Engineer: The target is a CarD-like/TRCF RNAP-interacting domain-containing protein from a Xanthomonadales bacterium.

Target sequence: MTLSLGDPIHHPQHGIGTVQSIRKRSFSGPKGSKFAKLFFPREGLSMMVRESELADVIRKPIEKSVAQEVLAHISEWNGSTSEVWKTRANVQQRKLENGDPFALAEVYKAMVVRKEAGTLSGADRKHLSQSEQCLSEELAAALNKPMGKICTQMESAALN

Starting minibinder: MKVYDFELKLENYDKVRVRIFEFPKTGKTVAHVEFRRPDGGKIEKKMIILLRDATFDDILELIKEV

Computed backbone of the complex, before any changes:
């Protein structure tokens, strides 16, 4: 994976970030390698990663067209969740760790539906909050809109 | 996994907490670094350093570049 200064990036746990610098460094030998310094504003976190290892750590943020498909997926997905909260929590946690925006949309939709039905567990509340935060951050970046407007749009899609 | 946990002082930071996690099976080293200003306040900056086959001096060099 090759990046340039200022390029947007996505980390499953740290969200949307940018490339702050790319510098050649020599640590223990005559031959150096390039390191990227990444910045994730949500947590105020810098991350130093060897350029050759970037693909194992981050991905590129989704494009606008994919973001529109993810929003459509929120409204169109009608999958059920287990009534057994531990089983449900395990499924939701795996989707959150994956960081795939379609999987996040499914977590978000399912948790909004359970909230409306009054069957939201404590774990469900955390997964709703996490999916909303992670998904709205990436959609807002892709669609170039404020997160507040994206959150409103996501909720409308889930309740349609 | 081996863990090292220590503190440093740097020119602009009174307290820099460094936690180094070494994973022998993969050769990976992960350093978590927290920077506090001289007033002893909240963490001002956080850094994660991902290296393979790193020495302490390599990690320290990167920390000083903040």
């Amino acid at each position: 994976m090759t990046l340039s200064l200022g390029d947007p990036i996505h980390h499953p746990q740290h969200g949307i970030g940018t490339v702050q610098s790319i510098r050649k460094r020599s640590f223990s030998g005559p031959k150096g390698s390039k390191f990227a310094k990444l910045f994730f504003p949500r947590e105020g976190l810098s991350m130093m990663v060897r350029e050759s290892e970037l693909a194992d750590v981050i991905r590129k943020p989704i494009e606008k067209s994919v973001a529109q498909e993810v929003l459509a997926h929120i409204s169109e997905w009608n999958g059920s969740t287990s009534e057994v909260w531990k089983t449900r929590a395990n499924v939701q946690q795996r989707k959150l760790e994956n960081g795939d925006p379609f999987a996040l949309a499914e977590v978000y939709k399912a948790m909004v539906v359970r909230k409306e039905a009054g069957t939201l567990s404590g774990a469900d509340r955390k997964h709703l909050s996490q999916s909303e935060q992670c998904l709205s951050e990436e959609l807002a970046a892709a669609l170039n809109k404020p997160m507040g407007k994206i959150c409103t749009q996501m909720e409308s899609a889930a309740l349609n | 996994m081996k863990v090292y946990d220590f503190e440093l002082k740097l020119e602009n930071y009174d307290k820099v907490r460094v936690r180094i996690f070494e994973f022998p099976k993969t050769g990976k080293t992960v350093a978590h670094v927290e920077f506090r200003r001289p007033d002893g306040g909240k963490i001002e900056k956080k850094m994660i350093i991902l290296l393979r086959d790193a020495t302490f001096d390599d990690i320290l060099e990167l920390i000083k570049e903040v």

Analyst: All complexes here are modeled, and all binding outcomes are predicted from them rather than measured.

Engineer: What does Asp58Glu/Glu65Asn do to the binder?

Analyst: It is predicted to be damaging. In the binder's helix, residue 58 shifts from target Phe27 to Ser28. Glu65 forms salt bridges with target Arg23 and Arg25, whereas neutral Asn only grazes Arg25. Either swap could be responsible.

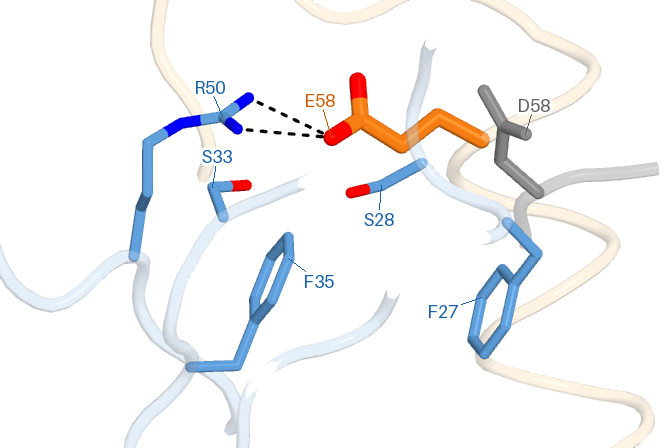
Asp58Glu near target Phe27 and Ser28, with the old side chain gray, the new one orange and target residues blue. Throughout, dashed lines are the polar contacts of just the one model drawn; the text follows the consensus of the predictions, so the two can differ.

Engineer: And Lys46Gln/Asp58Glu?

Analyst: The prediction is deleterious. On the binder's fourth strand, Gln46 keeps the backbone hydrogen bond to target Ser46 but loses lysine's contact with target Leu45. Glu58 stays against target Phe27, while binder Glu65 loses its bridge to target Arg23.

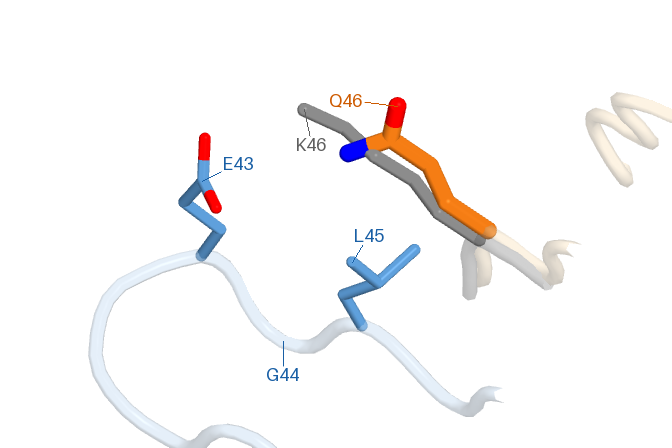
Lys46Gln beside target Glu43, Gly44 and Leu45.

Engineer: What about Leu50Ile/Leu51Ile, on that same strand?

Analyst: They are predicted to be neutral, so the parent sequence stays. Ile50 preserves leucine's contacts with target Met47, Val49 and Val57. Ile51 still meets target Phe35 and adds Phe27. Similarly sized hydrophobic side chains seem to suit both sites.

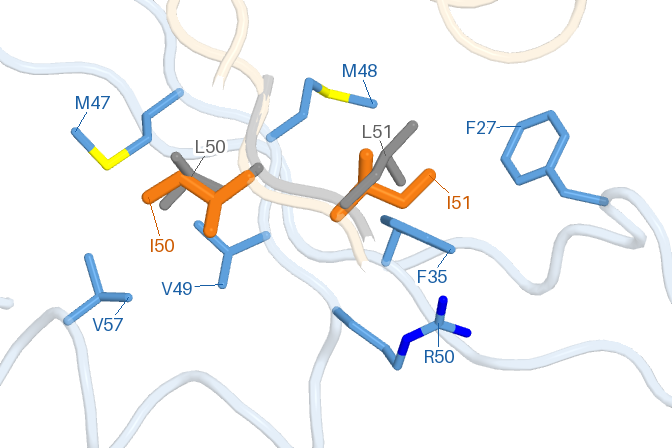
Leu50Ile/Leu51Ile among target Phe27, Phe35, Met47 and Val57.

Engineer: How does Lys45Arg/Leu51Glu/Glu61Pro/Glu65Val fare?

Analyst: It is predicted to be severely damaging, with no reliable binding position. Glu51 replaces a hydrophobic partner of target Phe35 with a charge, Pro61 may disrupt the helix, and Val65 cannot form salt bridges. Binder Lys45 only brushes the target to begin with.

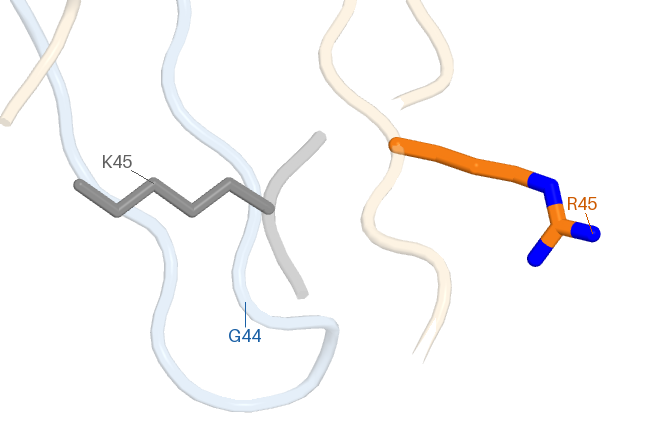
Lys45Arg near target Gly44, overlaid on the parent's pose.

Engineer: Take Met47Leu/Leu50Trp/Arg52Tyr/Leu62Phe.

Analyst: That comes out strongly deleterious in the predictions. Leu47 gains target Ser46, and Phe62 adds target Phe35 and Met48. However, Trp50 loses target Met47, and Tyr52 gives up arginine's contact with target Glu53. Tryptophan may be too bulky there.

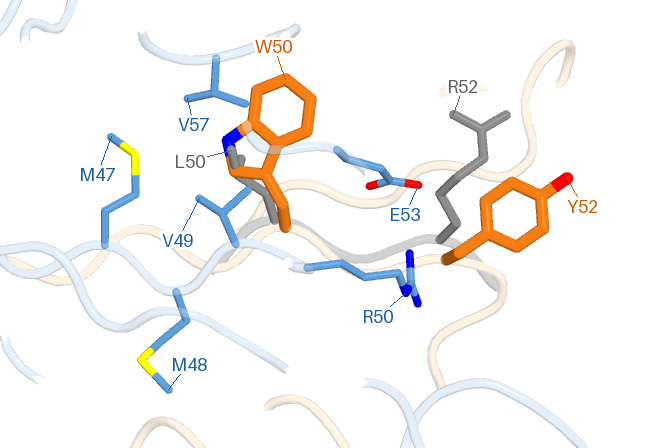
Leu50Trp/Arg52Tyr near target Met47, Glu53 and Val57.

Engineer: What happens with Lys46Glu/Leu50Tyr/Leu62Gln/Glu65Trp?

Analyst: Heavy damage is predicted, and the complex is too uncertain to read. The swaps reverse a charge near target Glu43, enlarge residue 50, put a polar group where Leu62 meets target Phe27, and remove the acid at 65. Their effects can't be separated.

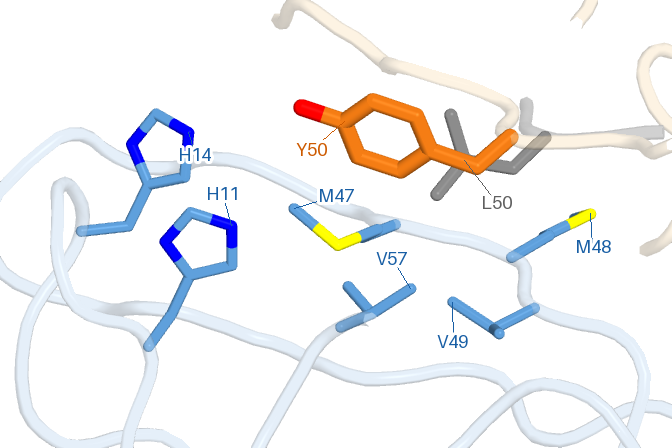
Leu50Tyr among target His14, Met47, Val49 and Val57.

Engineer: And Leu51Lys/Glu65Leu?

Analyst: The pair is predicted to be very damaging, again without a dependable pose. A charge probably sits poorly by target Phe35, and Leu65 offers the target's arginines no polar side chain.

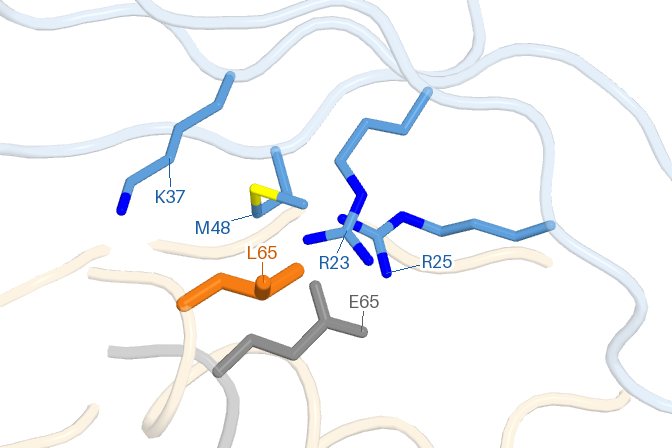
Glu65Leu near target Arg23 and Arg25, overlaid on the parent's pose.

Engineer: How about Lys46Arg/Met47Phe/Arg52Gln/Leu62Gln?

Analyst: This variant is predicted to be deleterious. Arg46 keeps lysine's contacts, Phe47 reaches target Lys37 and Ser46, and Gln62 hydrogen-bonds to target Arg25. Gln52 trades target Glu53 for a backbone bond to target Ser28. Losing the positive charge near Glu53, or the leucine by Phe27, may outweigh the gains.

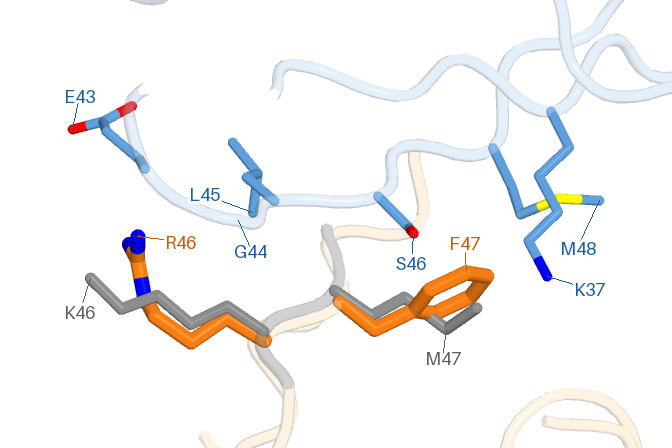
Lys46Arg/Met47Phe beside target Lys37, Leu45 and Ser46.

Engineer: Where does Lys2Glu/Asn12Lys/Thr29Ser/Met47Leu land?

Analyst: It is predicted to be damaging. The first three positions have no lasting contact with the target. Leu47 rests on target Ser46 and Met48, which methionine only skims. The contacts don't explain the decline.

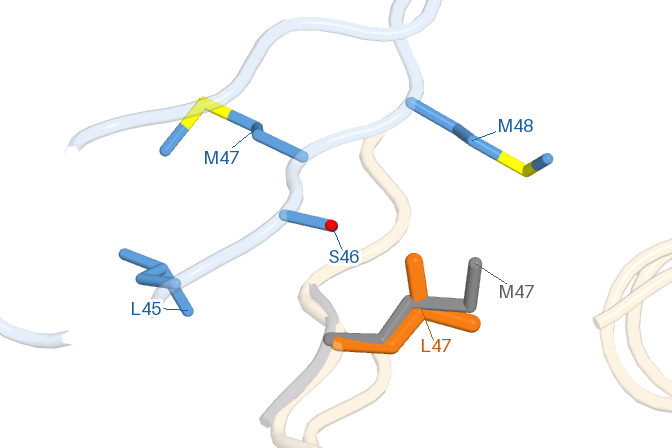
Met47Leu beside target Ser46 and Met48.

Engineer: What of Val16Thr/Gly40Ala/Asp53Asn/Asp58Glu?

Analyst: It is predicted to be tolerated, without displacing the parent sequence. Only residue 58 touches the target. The longer Glu keeps target Phe27, hydrogen-bonds to Ser28 and forms a salt bridge with Arg50. Losses elsewhere, including contacts with target Leu45, Val49 and Arg23, may offset that.

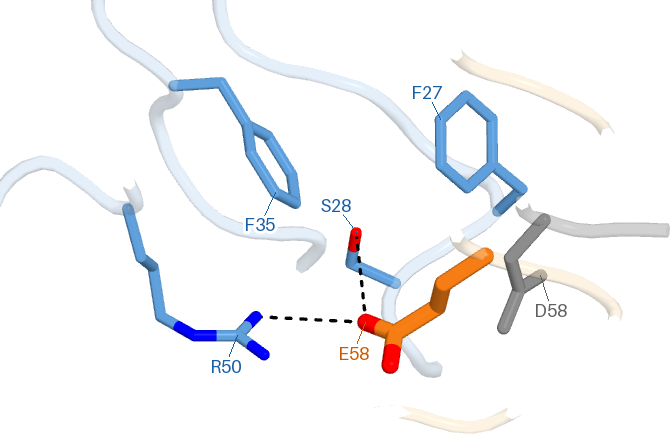
Asp58Glu with target Phe27, Ser28 and Arg50.

Engineer: And Leu50Glu/Leu51Tyr/Arg52Ser/Leu62Tyr?

Analyst: The predicted effect is sharply deleterious, with no trustworthy placement. Glu50 would bring a charge to hydrophobic target Met47 and Val57, the tyrosines add bulk, and Ser52 offers target Glu53 no countercharge. Any of these could contribute.

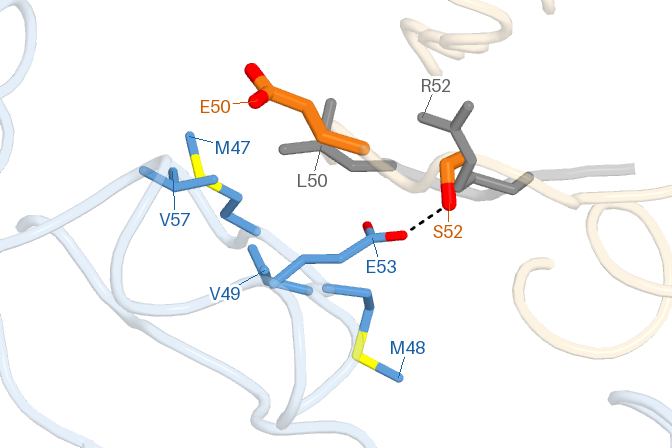
Leu50Glu/Arg52Ser near target Met47, Glu53 and Val57.

Engineer: What does Met47Leu/Leu50Ile/Arg52Lys/Glu65Asn give?

Analyst: It is predicted to be advantageous and becomes the parent sequence. Leu47 now lies along target Ser46, Met47 and Met48. Ile50 holds target Met47 and Val57, though not Val49. Lys52 stays against target Glu53 and adds backbone hydrogen bonds to it and target Arg50. Asn65 exchanges the salt bridges for a backbone bond to target Arg25, so those bridges appear dispensable here. No swap can take sole credit.

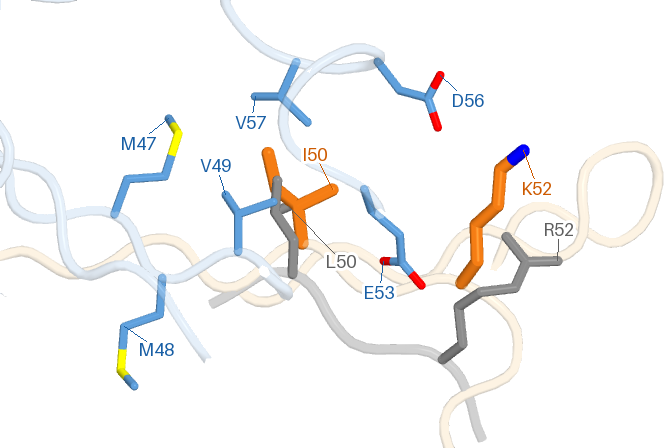
Leu50Ile/Arg52Lys with target Met47, Glu53 and Val57.

Engineer: From that parent sequence, what about Phe35Tyr/Ile50Leu?

Analyst: It is predicted to be highly damaging. Leu50 makes the same contacts as Ile, and binder residue 35 stays off the interface. Binder Lys52 loses its backbone bond to target Glu53, but that hardly explains so large a drop.

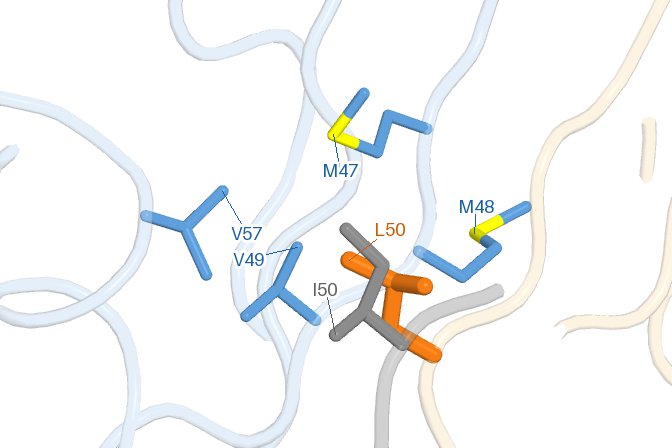
Ile50Leu beside target Met47 and Val57.

Engineer: And Leu47Gln/Leu51Ala/Leu62Glu/Val66Pro?

Analyst: Strongly deleterious, the predictions say, and no convincing complex forms. Pro66 alters a marginal terminal contact. The other swaps remove leucines that cover target Met48, Phe35 and Phe27, probably stripping away much of the hydrophobic interface.

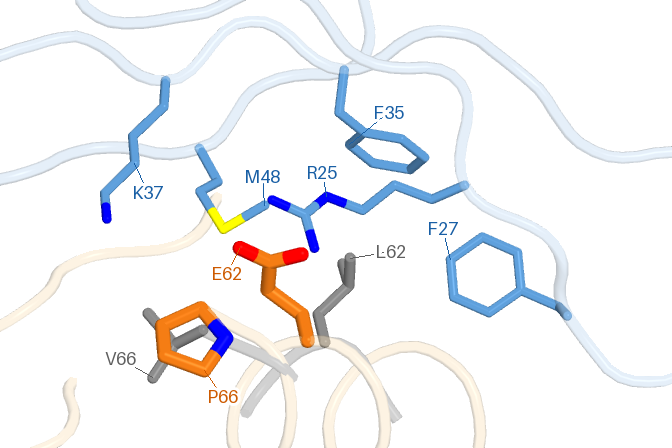
Leu62Glu/Val66Pro near target Phe27, Phe35 and Lys37, overlaid on the parent's pose.

Engineer: How does Lys46Arg/Ile48Gln/Leu51Arg/Leu62Tyr do?

Analyst: It is predicted to be severely damaging, with the binding position unresolved. Binder Ile48 normally lies against target Leu45 and Met47, and Leu51 against target Phe35 and Arg50. Polar Gln and positive Arg plausibly suit neither site, though the other swaps may matter too.

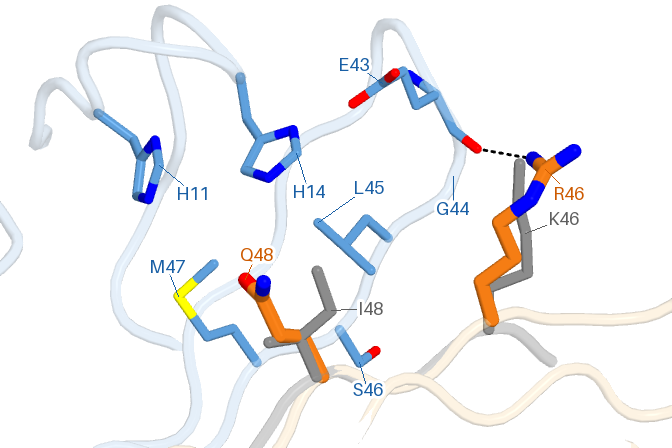
Ile48Gln/Lys46Arg near target His14, Leu45 and Met47.

Engineer: What about Leu51Met/Asp58Glu?

Analyst: The pair is predicted to be beneficial and is carried forward. Met51 keeps leucine's contacts with target Phe35 and Arg50, perhaps fitting more easily through its flexibility. Residue 58 moves from target Phe27 to Ser28, gaining a hydrogen bond. Glu58 also appears in neutral and deleterious variants, so its value may depend on context.

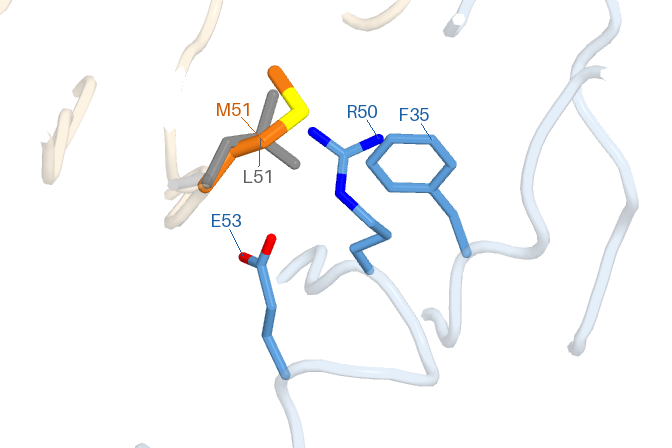
Leu51Met beside target Phe35 and Arg50.

Engineer: And Ile48Val/Ile49Ala on that background?

Analyst: A large, deleterious effect is predicted. Val48 retains target Leu45 and Met47 and the backbone bonds, while residue 49 only brushes target Met48 either way. The contacts leave this unexplained, although smaller side chains might loosen the interface or the binder's own fold.

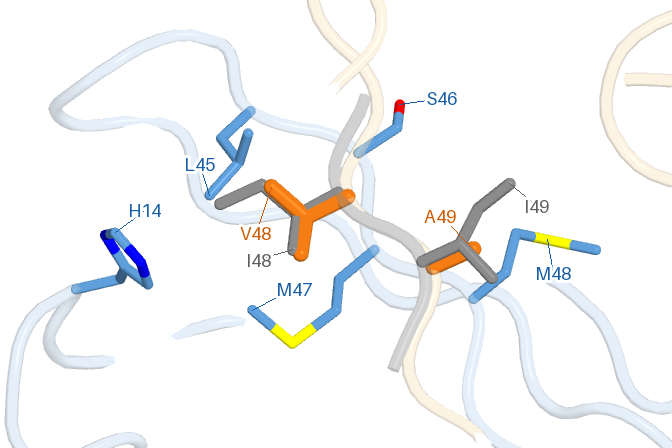
Ile48Val/Ile49Ala along target Leu45, Met47 and Met48.

Engineer: What comes of Ile50Asn/Met51Leu/Glu61Gln/Asn65Gln?

Analyst: It is predicted to be very damaging. Asn50 keeps the backbone bond to target Met48 but loses target Met47 and Val57. Leu51 adds target Val49, Gln61 stays on target Phe27, and Gln65 hydrogen-bonds to target Arg25. The lost hydrophobic contact at 50 is the likeliest cause.

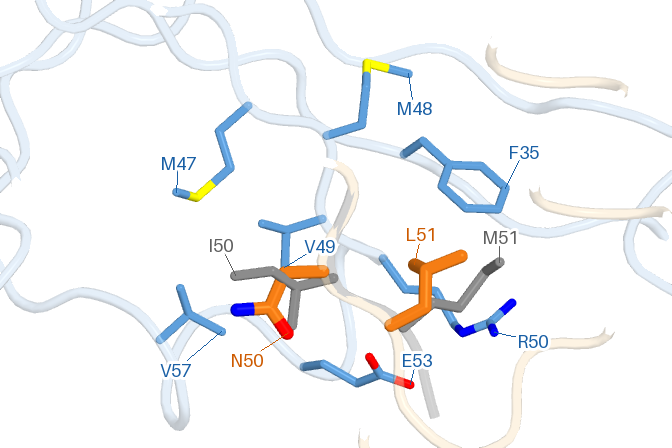
Ile50Asn/Met51Leu among target Phe35, Met47, Arg50 and Val57.

Engineer: And Ile50Leu/Met51Arg/Glu58Asp/Glu61Arg?

Analyst: This is predicted to be strongly deleterious, with no credible pose. Arg51 would put a positive charge beside target Phe35 and Arg50, Asp58 shortens the side chain bonding to target Ser28, and Arg61 reverses a charge by target Phe27. Blame can't be assigned singly.

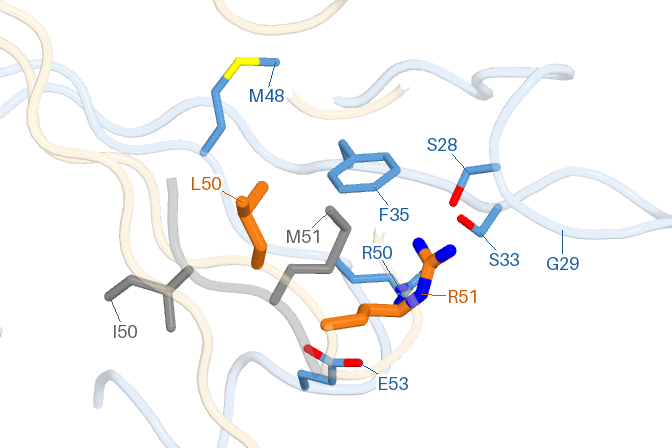
Ile50Leu/Met51Arg near target Phe35, Met48 and Arg50, overlaid on the parent's pose.

Engineer: Which design is best overall?

Analyst: The one carrying Met47Leu/Leu50Ile/Leu51Met/Arg52Lys/Asp58Glu/Glu65Asn. It is predicted to bind far better than the start, with a confidently modeled interface.

Final sequence: MKVYDFELKLENYDKVRVRIFEFPKTGKTVAHVEFRRPDGGKIEKKLIIIMKDATFDEILELIKNV

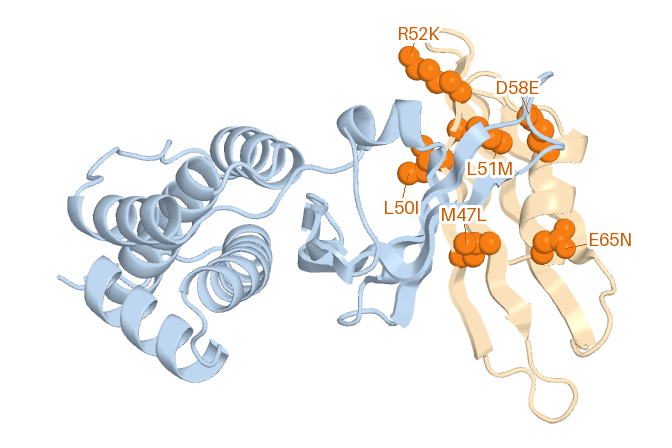
The final complex, with the target pale blue, the binder pale orange and side chains that differ from the start as orange spheres.

Engineer: So what does this target want from a binder?

Analyst: The predictions favor a strand whose backbone, at binder positions 46, 48 and 50, pairs with target Ser46 and Met48. Its side chains should be mostly medium-sized and hydrophobic: Leu47 along the target strand, Ile48 against target Leu45 and Met47, Ile50 against target Met47 and Val57, and Met51 against target Phe35 and Arg50. Lysines at 46 and 52 sit by target Glu43 and Glu53. From the helix, Leu62 covers target Phe27, Phe35 and Met48, Glu61 rests on target Phe27, and Glu58 bonds to target Ser28. Position 65 can do without a charge.

The predictions disfavor polar or aromatic side chains at 50 and 62, charges at 51, and shrinking 48 and 49 together. Those warnings come from combined swaps, so they are firmer as a pattern than for any one residue.